# Substitutions in a minibinder against an Arenimonas PH domain-containing protein

The starting design was an 89-residue helical minibinder that laid its second helix against a PH domain-containing protein from Arenimonas. All structures here were computed rather than measured, so every effect on binding is a prediction.

Target (possibly a single domain of the protein): MDERDEWLTRLRKMRLSWPVRCARTFTPEEMARLSEGLWPASLEDRWVVWHDAGLLRAWRGATGECIYEAELTVDDGGAGHCRILRVCDEPDMYTRSAADAGELDRFEGVLALLLGRRREAAA

Starting design: SIVREYLRRMRDYLREFAETGDEDDYYAAVFYFYKLLRRLRPYFNSDLARRFARIERRVFGGSIDERYLEEGLRLLEELSRRLDDLGLL

Predicted complex (target, then binder):
């Protein structure tokens, strides 16, 4: 609670952005993990990832700048569907990939920090 | 094969990161690592499981460290040879 609340005061909304077509579907289990979010222990950790109220966002941990934003629709089974990925269009904060497929690959890599890794067990 | 393609894409993104310093391409390589892991998990023996765990910890463990990038590329080459020996490429 306190850790998330502290992060939320520093995270910024997406400003200038451009769209990339995205056909990503998330299982109900993945949606639950995205709603729990990825909240790093220090500002040197590279990413915050969180879904809230139909918006999946990824922020630079160090600056709080929003780099990726996806609107998700959740179907009756609890699966989430993305049609458009918005990518930061601020050259000082983000350098475009050579192609839209590279943007999607980068985004999926950020999501995999939460969805692909095993969580460490308590000590 | 799809396994060969995922390995190729992962290596290409890691090389791009090494050449340009663009850390966002490192995360593109992370994507293909987990695609490869999920694709191959049904065929794991203890050796493959250890190899994937080592690569995950050393290369994709949360900190980007150029010293580990060179080791990571060697470990990926060793993995590729092992997969070829097992007929999984």
């Amino acid at each position: 609670m306190d850790e998330r609340d502290e992060w939320l005061t520093r995270l910024r909304k997406m400003r200038l952005s451009w769209p990339v077509r995205c056909a990503r579907t998330f299982t109900p289990e993945e949606m639950a993990r995205l709603s729990e979010g990825l909240w790093p222990a220090s500002l040197e950790d590279r990413w915050v990832v969180w879904h809230d109220a139909g918006l999946l966002r990824a922020w630079r941990g160090a600056t709080g700048e929003c780099i990726y934003e996806a609107e998700l629709t959740v179907d009756d089974g609890g699966a989430g569907h993305c049609r458009i990925l918005r990518v930061c269009d601020e050259p000082d904060m983000y350098t475009r990939s050579a192609a839209d497929a590279g943007e999607l690959d980068r985004f999926e890599g950020v999501l995999a920090l939460l969805l692909g890794r095993r969580r460490e067990a308590a000590a | 094969s799809i396994v060969r393609e995922y390995l190729r894409r992962m290596r290409d993104y890691l090389r791009e990161f090494a050449e340009t310093g663009d850390e966002d391409d490192y995360y593109a390589a992370v994507f293909y690592f987990y695609k490869l892991l999920r694709r191959l998990r049904p065929y794991f023996n203890s050796d493959l499981a250890r190899r994937f765990a080592r690569i995950e910890r050393r290369v994709f463990g949360g900190s980007i460290d150029e010293r580990y990038l060179e080791e990571g590329l060697r470990l990926l080459e060793e993995l590729s040879r092992r997969l070829d020996d097992l007929g999984l490429l």

At the centre, binder Y27 lay against target R46, W47, G109, V110 and L113. Binder Y13, A28, F31 and Y32 surrounded target D105, while the binder's acidic stretch from D22 to D25 formed salt bridges with target R46, R60 and R106. Further along, binder Y34 and F60 reached the region around target R117.

## Helix 2 and the central target helix

The first step combined D24K, Y34H, E56D and I64E. D24 had paired with target R60 and touched Y94 and R106, and Y34 had covered target A112, G116 and R117. E56 and I64 had only grazed the target. The variant ranked far lower and could not be placed reliably. A lysine among target arginines was plausibly repelled, although its effect was not isolated.

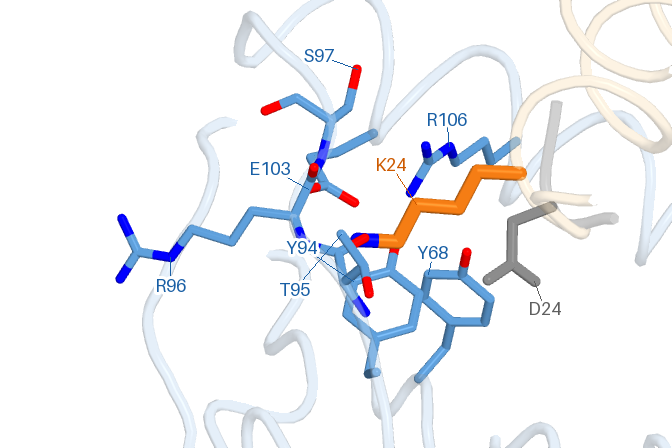
D24K overlaid on the earlier pose, with the old side chain gray, the new one orange and target residues, including Y94 and R106, blue. The close-ups each come from a single predicted structure, whose polar contacts are dashed; some don't hold up in repeat predictions, and the text doesn't count them.

Next came F31Y, S46P, L76A and S80A. Of these positions only F31 had steadily touched the target, at D105 and E108. This design ranked higher and became the running best. Y31 kept both contacts, and its hydroxyl may have suited their polar surroundings, but the contacts did not show which substitution helped.

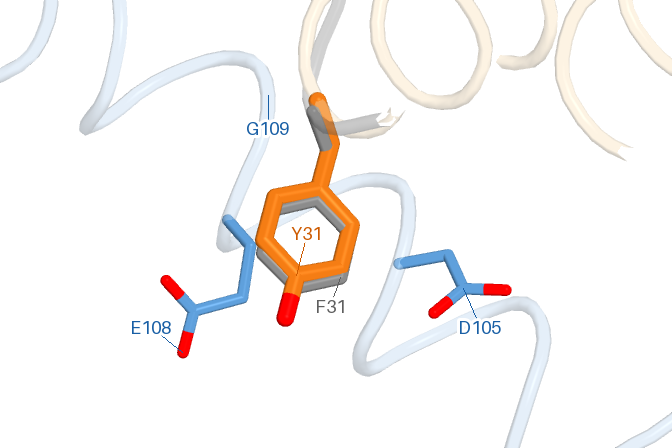
F31Y beside target D105, E108 and G109.

A28R, V30I, Y34I and R41I followed. A28 had rested on target D105 and R106, V30 on target G109, and Y34 on target A112, G116 and R117, hydrogen-bonding to the last. R41 had been near the like-charged target R118. Predicted binding was far worse, with no dependable pose. Arginine may have been too large for the alanine's space.

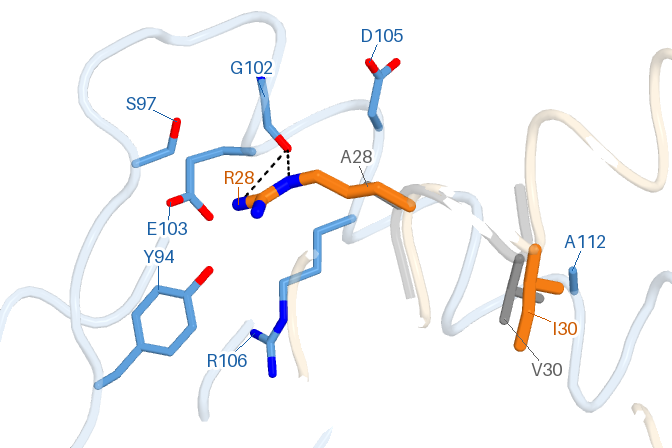
A28R and V30I near target D105, R106 and A112.

Y27H altered the central tyrosine, and R41Q removed the charge near target R118. The pair ranked far lower, and its position on the target was uncertain. The smaller, more polar histidine probably covered target W47, V110 and L113 poorly.

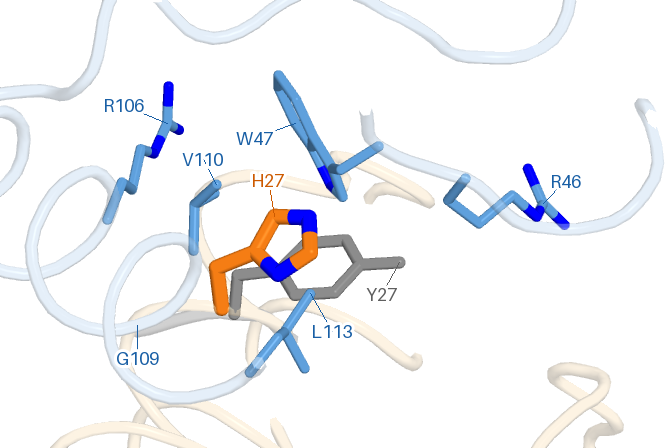
Y27H overlaid on the earlier pose among target W47, V110 and L113.

## Helix 3 and the residues beyond it

D47E and S63R changed two residues that had lacked steady target contacts. The result was predicted to bind better, and both substitutions were carried forward in the running best. R63 lay against target E44 and formed a salt bridge with it, a likely source of the gain, though D47E was not tested apart. Binder Y34 shifted its packing from target R117 to L115, binder F60 gained target A112 and L113, and binder V30 left target G109.

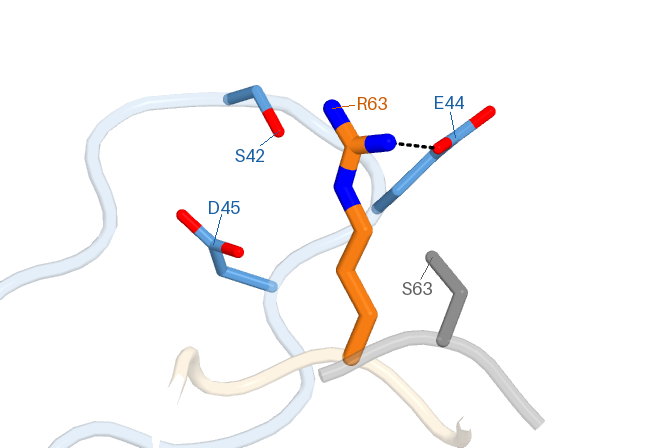
S63R beside target S42, E44 and D45.

The next step made A28H, A53R, F60E and R63A. A28 had touched target D105 and R106, F60 target A112, L113 and G116, and R63 target E44, while A53 had no steady partner. It ranked far lower, leaving the binding mode unresolved. Crowding at position 28, charge on a nonpolar patch and removal of a salt bridge could each have contributed.

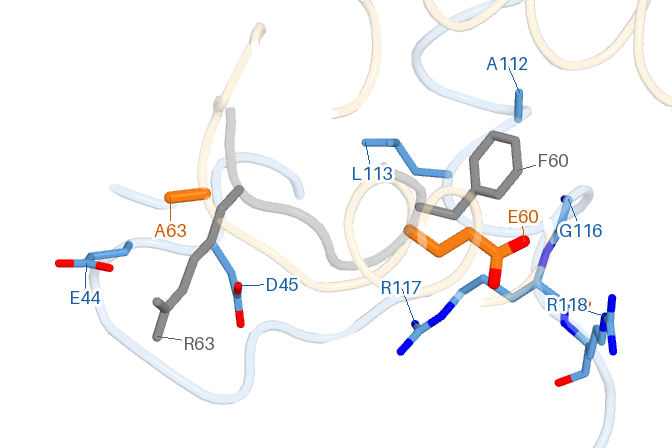
F60E and R63A overlaid on the earlier pose near target E44, A112 and L113.

Y13F, E56Q, R63K and I64A were then combined. In the running best, Y13 hydrogen-bonded to target D105, E56 and R63 paired with target R118 and E44, and I64 touched target R46. The variant was predicted to bind far worse. F13 and K63 kept their packing, but the hydrogen bond and both salt bridges disappeared. Target R46 lost binder residues 62 and 64 while gaining packing from binder E23. The accumulated polar losses probably mattered.

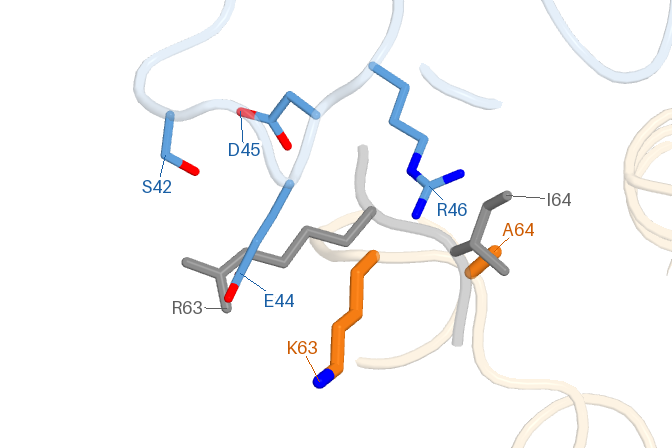
R63K and I64A near target E44, D45 and R46.

E70D and R82K replaced helix 4 residues that had no steady target contacts. This design ranked far lower. Binder Y34 lost target L115 and binder F60 lost target A112 and L113, while binder V30 regained target G109. The contacts did not explain why such conservative, remote changes had this effect.

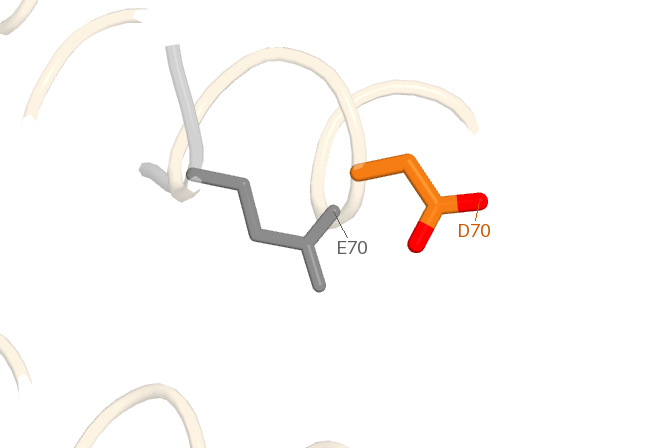
E70D with the old binder overlaid on the new pose and no target residue near enough to draw.

## Around target D105 and R106

Y13R and F60L replaced a hydrogen-bond donor to target D105 and the ring over target A112, L113 and G116. Predicted binding was far worse, and no convincing complex emerged. Arginine could in principle pair with aspartate, so aromatic shape may have mattered at one or both sites.

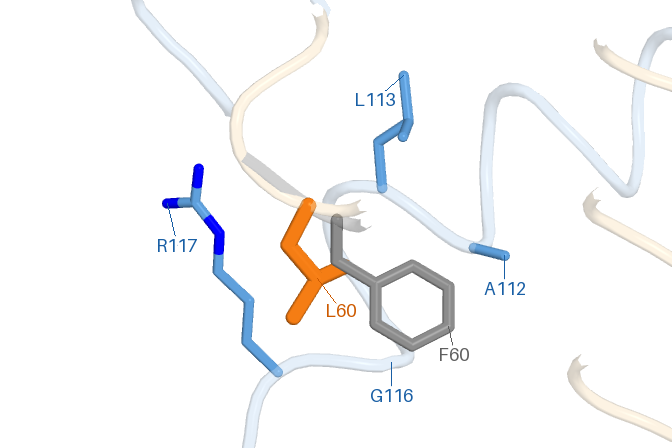
F60L beside target A112, L113 and G116.

A28Q, Y32K, G62K and R63H came next. A28 and Y32 had both touched target D105, G62 had made a backbone hydrogen bond with target R46, and R63 had paired with target E44. The variant ranked far lower and had no reliable placement. Glutamine may have crowded the interface, and replacing glycine may have strained the loop.

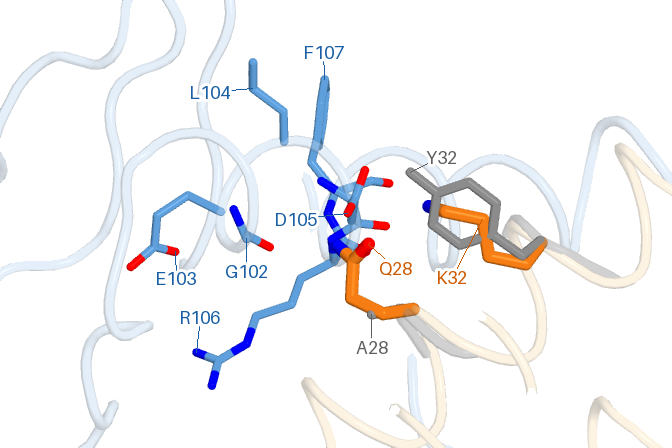
A28Q and Y32K overlaid on the earlier pose near target G102, D105 and R106.

Y13F, E23M, D25S and E56M altered the polar partners of target D105, R46, R106 and R118, respectively. The design was predicted to bind far worse, with its orientation left in doubt. Removing a hydroxyl and three acids together probably spoiled the match to this charged surface.

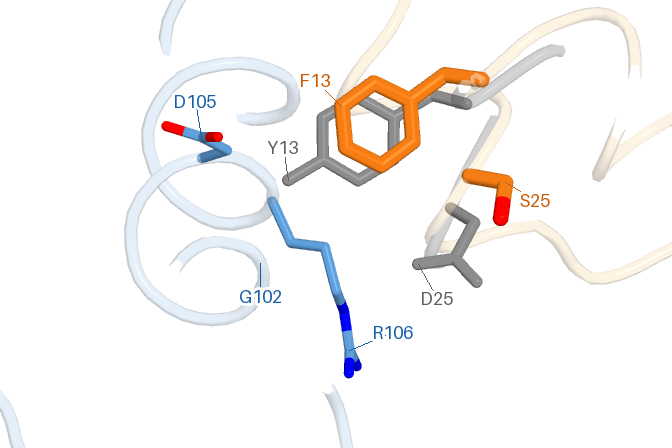
Y13F and D25S near target G102, D105 and R106.

Another step made D24R, D25G, Y31E and I64M. The aspartates had paired with target R60 and R106, Y31 had touched target D105 and E108, and I64 target R46. It ranked far lower and did not dock convincingly. Repulsion was a likely cause, since binder R24 and E31 would each have faced like charges.

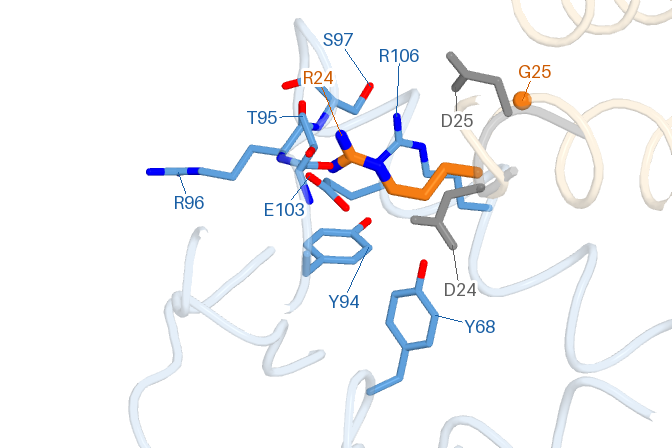
D24R and D25G overlaid on the earlier pose near target Y94 and R106.

Y31K replaced the same ring over target D105 and E108, alongside V59P, where valine had brushed target L113. Predicted binding was far worse, and the complex was poorly defined. Lost aromatic packing or distortion of helix 3 by proline could have been responsible.

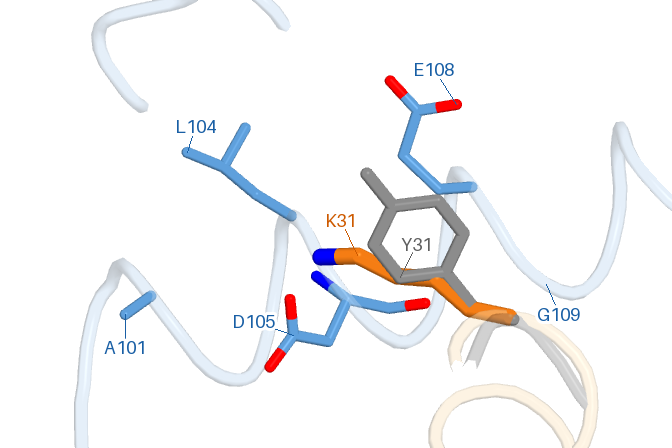
Y31K overlaid on the earlier pose beside target D105 and E108.

## The target loops at R46 and R118

E56R, F60Q, R63S and I64D changed residues that had met target R118, the nonpolar patch at L113, E44 and R46, respectively. The combination ranked far lower. Q60 hydrogen-bonded to the backbone of target G116 and touched R117, and D64 formed a salt bridge with target R46. These gains apparently did not offset the lost nonpolar packing and salt bridges to target R118 and E44.

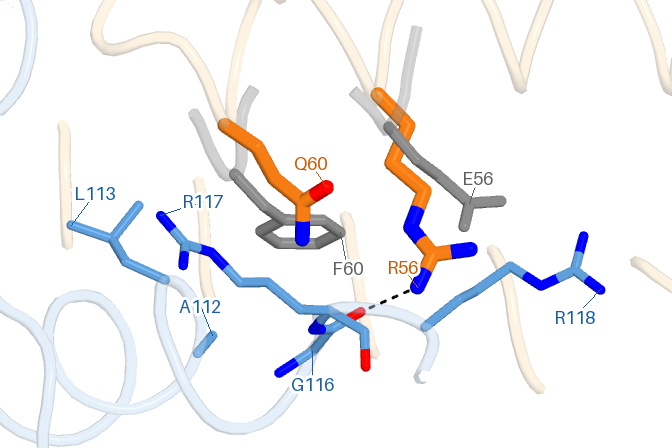
F60Q and E56R near target G116, R117 and R118.

E23I and I64L changed two neighbours of target R46, one a salt-bridge partner and the other a packing contact. The variant ranked about the same, and the running best was retained. I23 only skimmed target R60, and L64 had no steady contact. Binder G62 lost its backbone hydrogen bond, and binder R63 kept only its salt bridge. These contacts with target R46 therefore seemed dispensable.

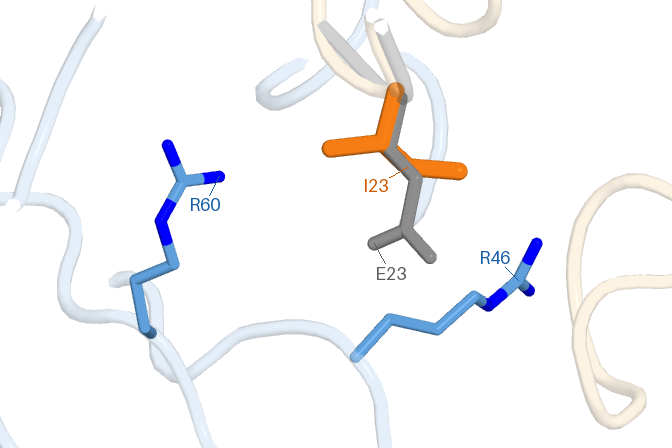
E23I near target R46 and R60.

## The patch at target W47

Y27N, A28V, A49K and R63H were made together. Y27 had covered target W47, G109, V110 and L113, A28 had touched target D105 and R106, and R63 had paired with target E44. A49 had no steady contact. The design was predicted to bind far worse. N27 scarcely reached the patch, V28 kept alanine's partners, and H63 traded the salt bridge for a hydrogen bond to target D45. Binder Y13 left target D105, and binder D24 replaced D22 in pairing with target R106. Poor coverage of the patch was a likely cause.

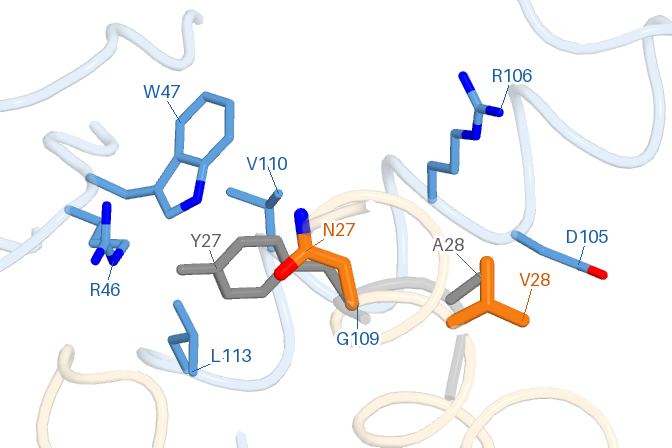
Y27N and A28V near target W47, D105 and R106.

Y27A and F60Y changed the two rings that had shared target L113. The pair ranked far lower and gave no trustworthy pose. Alanine probably left the central patch uncovered, although the added hydroxyl at position 60 may also have been unfavourable.

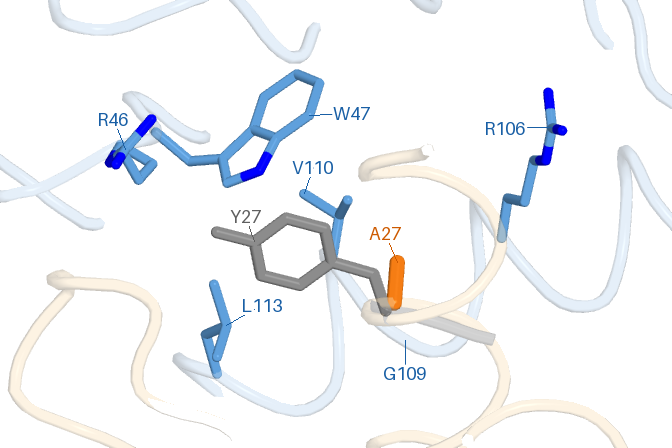
Y27A overlaid on the earlier pose among target W47, V110 and L113.

## The interface as a whole

The best design carried F31Y, S46P, D47E, S63R, L76A and S80A. It ranked far higher than the start, and its interface was predicted with confidence.

Final design: SIVREYLRRMRDYLREFAETGDEDDYYAAVYYFYKLLRRLRPYFNPELARRFARIERRVFGGRIDERYLEEGLRLAEELARRLDDLGLL

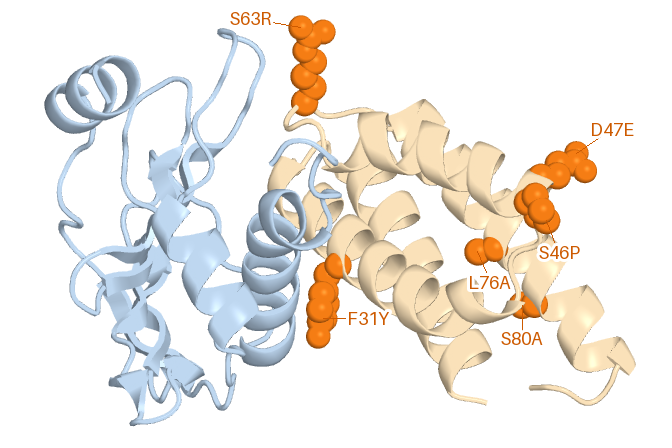
The final complex, with the target pale blue, the binder pale orange and side chains that differ from the start as orange spheres.

The predictions favoured aromatic binder residues over the target's nonpolar surface: Y27 at target W47, V110 and L113, and Y34 and F60 around target A112 and G116. At target D105, they favoured a small residue at binder position 28, hydrogen-bonding tyrosines at 13 and 32, and a ring at 31. Around this core they favoured complementary charge, with binder acids at 22, 24, 25 and 56 facing target R60, R106 and R118, and binder R63 reaching target E44. Binder positions 23 and 64 appeared more tolerant.

Because substitutions always came in groups, these individual preferences remained inferences. The predictions argued against shrinking the interface rings, enlarging residue 28, placing like charges together or removing several polar contacts at once.